The target was ribose 5-phosphate isomerase B from Bacteria candidate phyla.

Target sequence: MIYLGADHRGYNLKEEIKKFLTENGQSFEDMGNFKYDQNDDYTDFAKLVAEKVSQNPESDKGILICGSGVGVDIAANKFRGVRSALADDIETAKQSREHDDTNVLSLPSDEVDFALAQKIVSVWLSTPFSNGEKYKRRIDKME

Starting minibinder: QQRQLERLRERARAYANDPEMQRMMAELEAMRQNDPETFRRQGAGDPEERERFFMYLDLKWLARQ

Backbone model:
Amino acid sequence: MIYLGADHRGYNLKEEIKKFLTENGQSFEDMGNFKYDQNDDYTDFAKLVAEKVSQNPESDKGILICGSGVGVDIAANKFRGVRSALADDIETAKQSREHDDTNVLSLPSDEVDFALAQKIVSVWLSTPFSNGEKYKRRIDKME
Amino acid sequence: QQRQLERLRERARAYANDPEMQRMMAELEAMRQNDPETFRRQGAGDPEERERFFMYLDLKWLARQ
């Protein structure tokens, strides 16, 4: 399952990503926000997504969006088993999967438009973890 | 973002007049319809497969605008 979350700054990008996932036959659950509210807090939505991913960190994934991406990335990484990557380019997203087995992708709506976001999301979702021993060792030290 | 859309439109027009590109886009569209799991894995493919996949995504996005 893919869980989505965004604050007001990421709302529009999240809605475009939902359309993209639907068009490509990807199942997802939107954890909010559900409307533009400039007073909302990114932490509320990051926690909802990270809680879900934390329950099944080997199989479930999250996509979080705020303005800079930094806040949702920090919030998500406080949850056990969550490995969030903040990515504003395709290669960072790909490497985060291959090397760090990331299960949450944090996107900065201030830096990434939808044309780039659909490429980042596509590559991130489709890139397998490399299963290299050095990467497994490094991940085990984080846990 | 409007300037990025204009640059994308210029690229799309150049590729739309390329018969090989037209064939590749039709193949990706058929794959999306008939074998969506393979289609979704195109982003993890080699650099040439990934480049074609990205162009397909860009063209589909433009068509919705």

Nothing here was measured; the structures and outcomes are all computed predictions.

The first variant changed R to E at position 40, in the binder's third helix. R40 had hydrogen bonded to the backbone of target N24 and to target Q26, which it also lay against. Predicted affinity stood below that of the starting design, so the mutation was dropped. No reliable bound arrangement emerged, but glutamate cannot donate hydrogen bonds as arginine does, which probably mattered beside a backbone carbonyl.

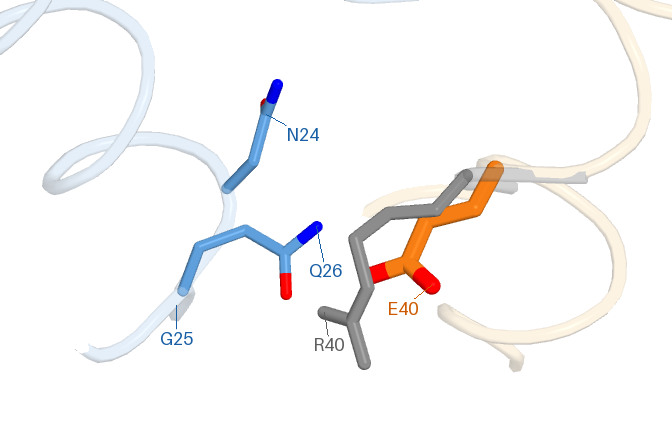
R to E at position 40 near target N24, G25 and Q26, with the old side chain gray, the new one orange and target residues blue. Here and below, any dashes link polar atoms that lie close in one sampled model; only those that persist from model to model count as bonds in the text.

Next came K to R at position 60, in the fourth helix, where the lysine had no lasting contact with the target. Grafting it onto the starting design greatly improved the modelled grip. R60 rested against target E23, formed a salt bridge with it and hydrogen bonded to target N24. Since the charge was unchanged, the gain likely came from arginine's longer reach and its broad guanidinium group, which can engage neighboring residues at once. This became the best design so far.

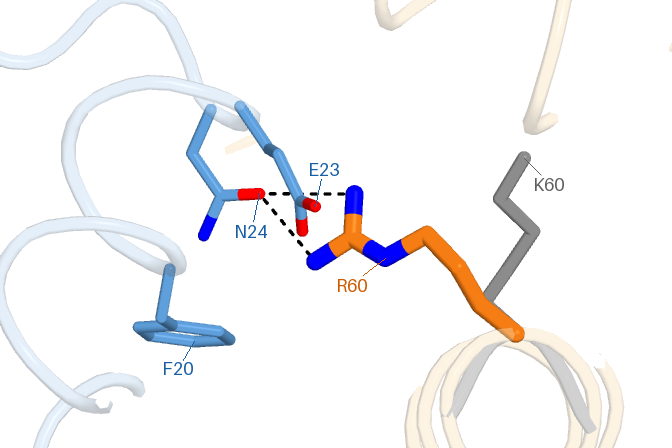
K to R at position 60, with target F20, E23 and N24.

The next variant combined D to Q at position 58 with W to Y at position 61. D58 had formed a salt bridge with target K119, and W61 had covered target F114 and A115. The prediction: a much worse binder, with no dependable placement on the target. Losing the charge, shrinking the ring or both could have been responsible.

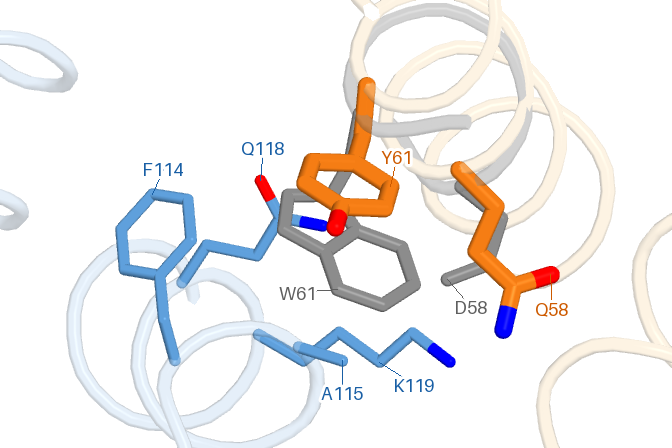
D to Q at position 58 and W to Y at position 61, overlaid on the earlier pose with target F114, A115, Q118 and K119.

G to A at position 43 was paired with E to Q at position 49. G43 had only grazed target V123 and S126, while E49 had no regular partner on the target. The pair was likely an improvement. A43 nestled against target S122 and V123, Q49 stayed uninvolved, and binder R60 stopped packing against target E23 but kept the salt bridge. The added methyl plausibly filled a small gap and steadied the third helix, although neither mutation was tested alone. Both joined R60 in the best design so far.

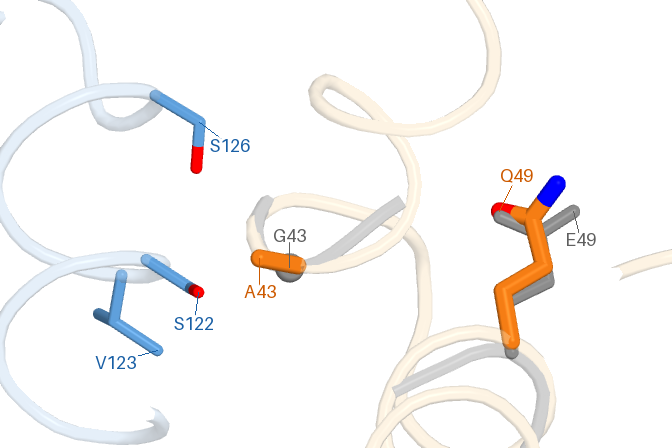
G to A at position 43 and E to Q at position 49, with target S122, V123 and S126.

W to R at position 61 replaced the indole lying on target F114 and A115. Compared with the best design so far, it was predicted to reduce affinity. R61 touched A115 but not F114, and binder L57 lost its backbone hydrogen bond to target Q118. This nonpolar patch seemed to suit a broad ring better than a flexible, charged chain.

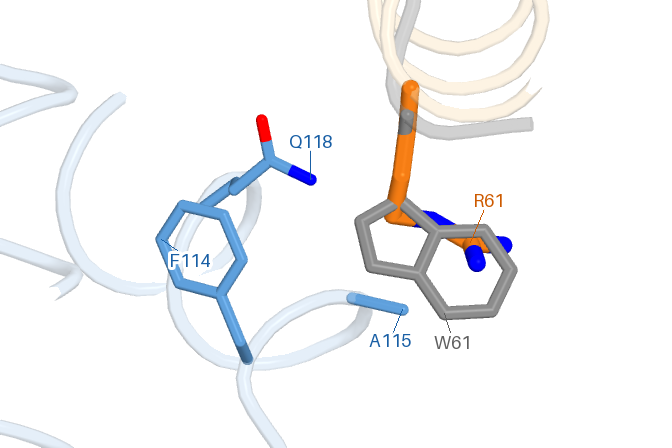
W to R at position 61, with target F114, A115 and Q118.

Another variant carried Q to L at position 4 and R to F at position 64. Q4, in the first helix, had just brushed target D113, and R64 had formed a salt bridge with target E23. Computed affinity fell below that of the best design so far. L4 only skimmed target D113 and A115, and F64 found no stable contact. Target N24 also lost its packing with binder R40 and its hydrogen bond from binder R60. The missing salt bridge was a reasonable suspect, though position 4 could have contributed.

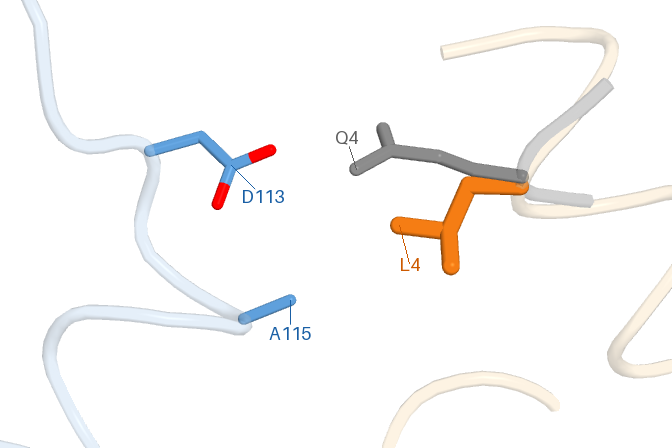
Q to L at position 4, with target D113 and A115.

R to I at position 40 came with R to T at position 41. By then R40 was hydrogen bonding to the backbone of target N24 and G25 and to Q26, while lying against N24 and Q26. R41 hardly reached target S126. Adding these mutations sharply loosened the predicted grip. I40 leaned on target S122 instead, and T41 remained marginal. Hydrogen bonds between binder A44 and target S126, and between binder R60 and target N24, also disappeared. Isoleucine's inability to hydrogen bond to the target loop probably explained at least part of this.

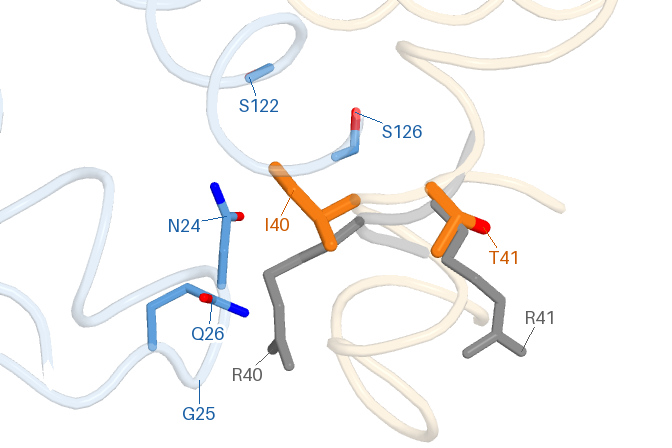
R to I at position 40 and R to T at position 41, with target N24, G25, Q26, S122 and S126.

R to D at position 40 and D to E at position 58 altered the residues holding target N24 to Q26 and target K119, respectively. The computed result: a far worse binder, with no trustworthy docking. An acid at position 40 had already fared poorly alone, but the extra length at position 58 could not be cleared of blame.

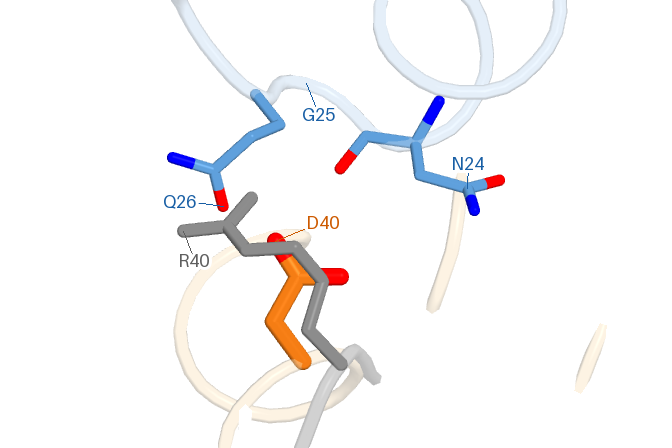
R to D at position 40, overlaid on the earlier pose with target N24, G25 and Q26.

F to I at position 53 swapped out a ring in the fourth helix that had rested on target S122. This was likely a major setback. The complex could not be modelled with confidence, so contacts offered no explanation. Being hydrophobic was apparently not enough, and branched isoleucine may have fitted poorly where a flat ring had sat.

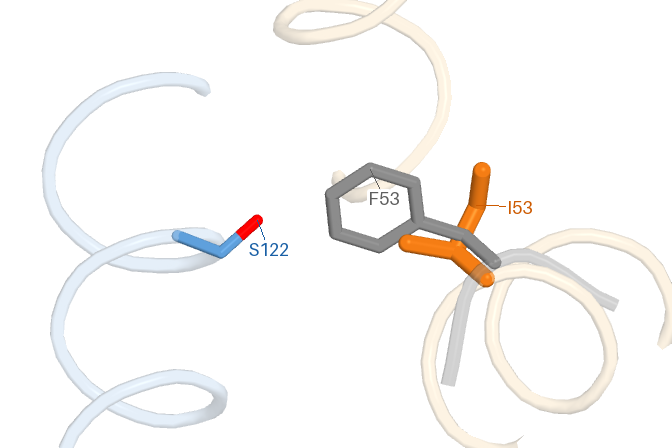
F to I at position 53, with target S122.

Then came Q to N at position 4, which had grazed target D113, and F to H at position 53, over target S122. Together they were predicted to reduce affinity greatly. Binder N4 made no lasting contact and H53 scarcely met S122. Binder F39 also came away from target N24, and binder R50 lost its salt bridge with target E91. A smaller, more polar ring may have supported the interface less well, though this variant did not isolate it.

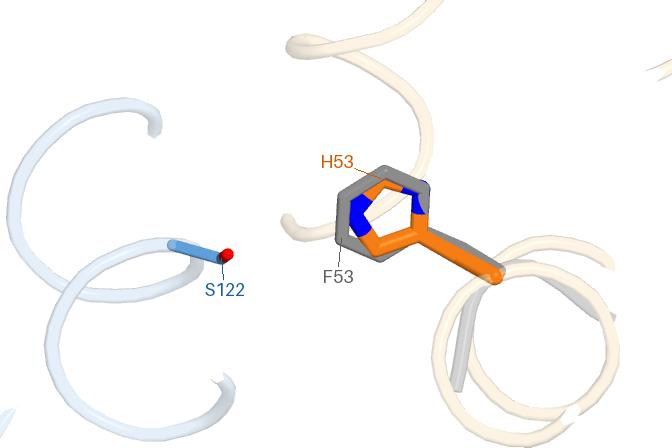
F to H at position 53, with target S122.

R to N at position 41 was combined with L to Q at position 57. R41 had been at the fringe of target S126, whereas L57 had pressed against target F20 and Q118 and made a backbone hydrogen bond to the latter. Expected affinity ended up far below that of the best design so far. N41 stayed peripheral, and Q57 kept F20 but traded Q118 for a hydrogen bond to target N24. Binder D58 gained a hydrogen bond to target Q118, and binder R64 gained packing against target E23. Those additions perhaps failed to repay the cost of burying a polar amide where leucine had been.

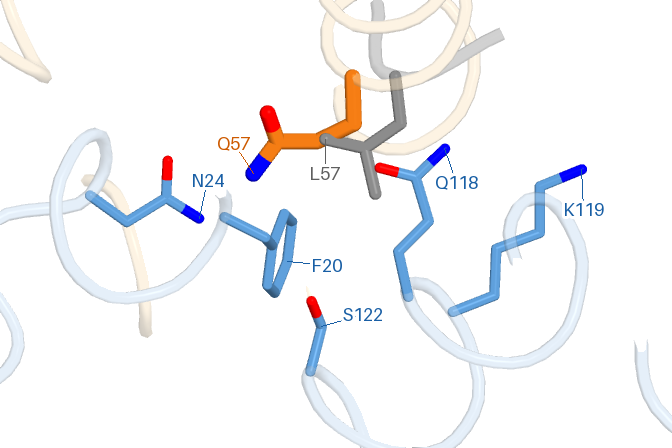
L to Q at position 57, with target F20, N24, Q118, K119 and S122.

E to A at position 48 and Q to V at position 49 changed residues of the fourth helix that had no consistent target contact. Grafting them on left the modelled grip about the same. Neither replacement engaged the target, which presumably explained the indifference, and they were not kept.

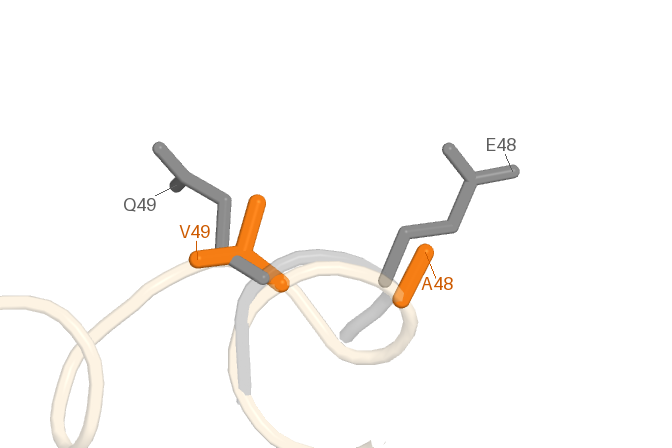
E to A at position 48 and Q to V at position 49, with no target residue near enough to draw.

R to M at position 32 arrived with F to Y at position 53. R32, in the second helix, had hydrogen bonded to the backbone of target E23, and F53 had lain on target S122. The forecast: a much weaker binder. M32 lost contact, while Y53 hydrogen bonded to S122. Binder F39 left target N24, and binder R40 lost its bonds to the backbone of target N24 and G25. Binder R64 gained a salt bridge with target E16 but sat near the like charge of target K19, as binder R50 did with target K94. Such scattered changes suggested a shifted binder, for which either mutation could have been responsible.

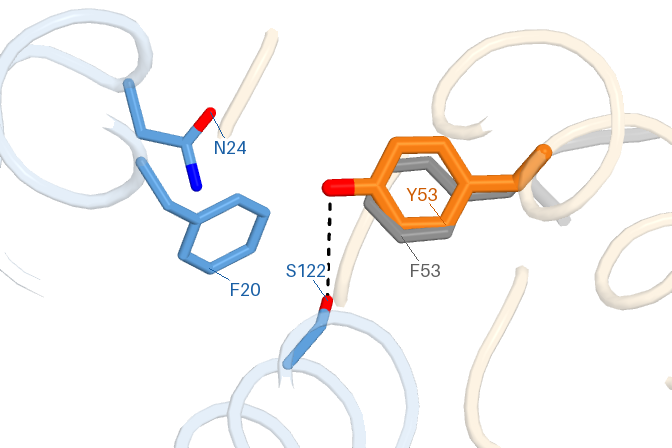
F to Y at position 53, with target F20, N24 and S122.

The following variant made R to K at position 50 and F to D at position 54. R50 had paired with target E91, and F54 had sat among target I90, K119 and V123. This was likely a large step backward, and no convincing complex was found. Putting a carboxylate on a mostly nonpolar patch looked the harsher change, although the effects were not separated.

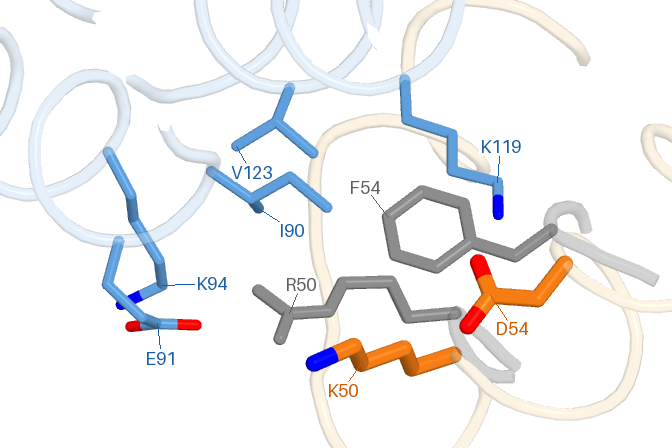
R to K at position 50 and F to D at position 54, overlaid on the earlier pose with target I90, E91, K94, K119 and V123.

A to K at position 43 replaced the methyl tucked against target S122 and V123. Relative to the best design so far, it was predicted to cut affinity severely. The binding geometry became uncertain, plausibly because a long, charged side chain had no room in so close a contact.

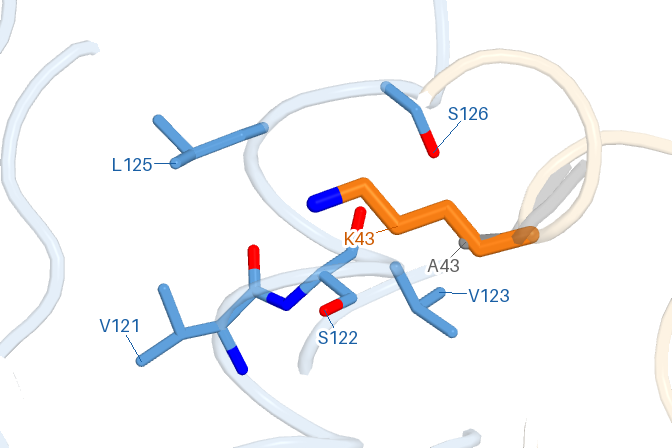
A to K at position 43, overlaid on the earlier pose with target V121, S122, V123, L125 and S126.

R to H at position 40 changed the residue spanning target N24, G25 and Q26. Predicted affinity stood far below that of the best design so far. H40 still touched N24 and Q26 and bonded to the N24 backbone, but the hydrogen bonds to G25 and Q26 were gone, as was that between binder A44 and target S126. Histidine apparently lacked the reach and donors to hold the whole loop.

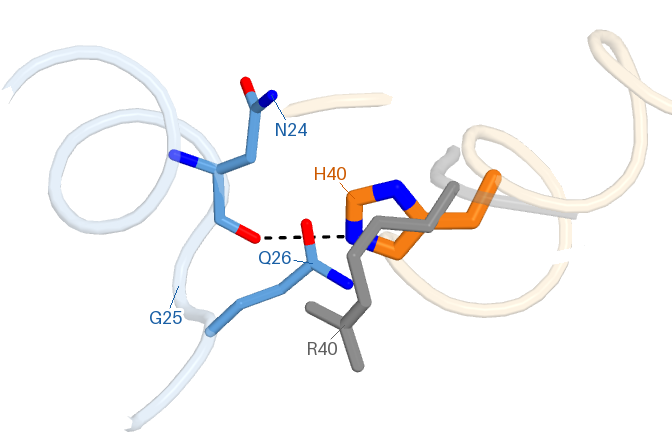
R to H at position 40, with target N24, G25 and Q26.

A to E at position 30 affected a site in the second helix with no persistent target contact. It left the computed grip essentially unchanged. E30 did not engage the target either, probably facing solvent, and was not carried forward.

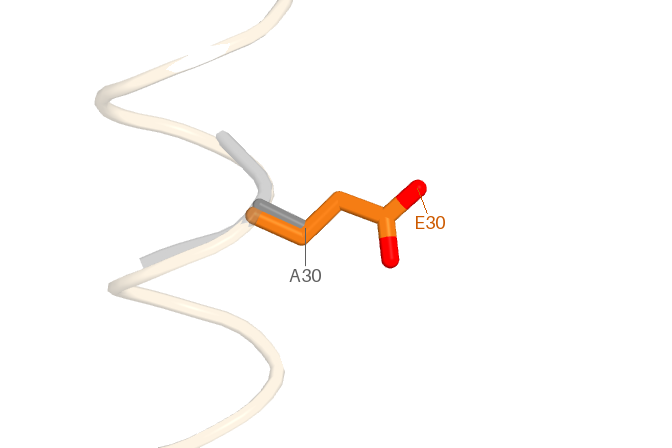
A to E at position 30, with no target residue near enough to draw.

D to E at position 58 and W to Q at position 61 changed the partner of target K119 and the ring over target F114 and A115. The prediction: a far poorer binder, without a well-defined bound position. Glutamine probably could not replace the indole's surface, but E58 was never tried alone, so its share remained unknown.

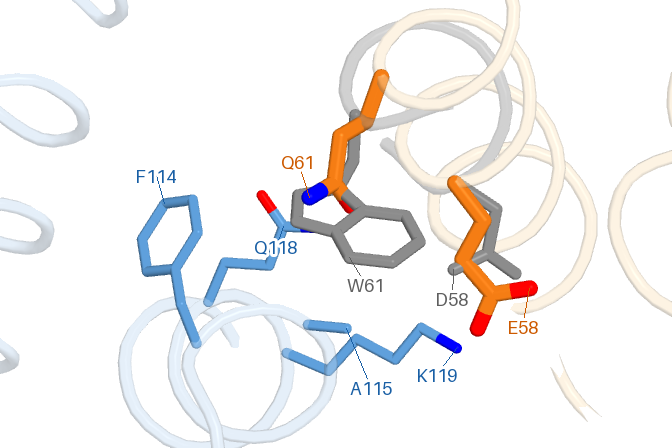
D to E at position 58 and W to Q at position 61, overlaid on the earlier pose with target F114, A115, Q118 and K119.

The best design overall carried K to R at position 60, G to A at position 43 and E to Q at position 49. It had a confidently modelled interface and was predicted to bind far better than the start.

Final sequence: QQRQLERLRERARAYANDPEMQRMMAELEAMRQNDPETFRRQAAGDPEQRERFFMYLDLRWLARQ

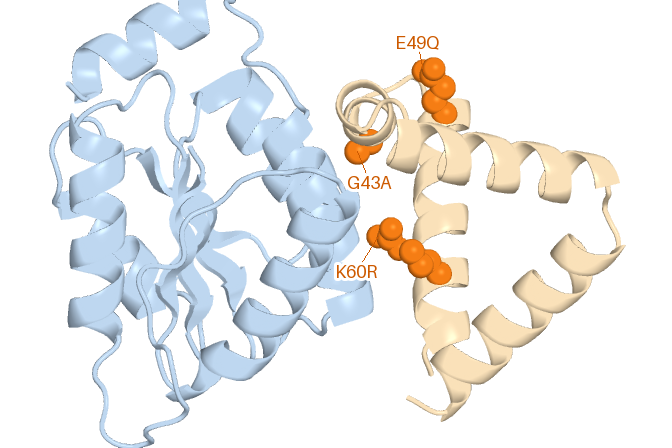
The whole final complex, with the target pale blue, the binder pale orange and side chains that differ from the start as orange spheres.

Against this target, the predictions favored a snug nonpolar center built from the binder's third and fourth helices. That meant phenylalanine at position 53 over target S122, phenylalanine at 54 against I90, K119 and V123, leucine at 57 on F20 and Q118, and tryptophan at 61 over F114 and A115. Position 43 did best with a small alanine. The evidence was most direct for F53, W61 and avoiding lysine at 43, since positions 54 and 57 changed only alongside others.

Around that center, they favored arginine at 40 to hydrogen bond along target N24 to Q26, and arginine over lysine at 60 to reach target E23 and N24. The best model also kept salt bridges from binder R50, D58 and R64 to target E91, K119 and E23, respectively, plus hydrogen bonds from binder R32 and A44 to target E23 and S126, though none was tested in isolation. The predictions argued against acidic or shorter residues at 40 and against polar or reshaped side chains in the center, even when these added a hydrogen bond. Variants confined to the noncontacting positions 30, 48 and 49 made little predicted difference.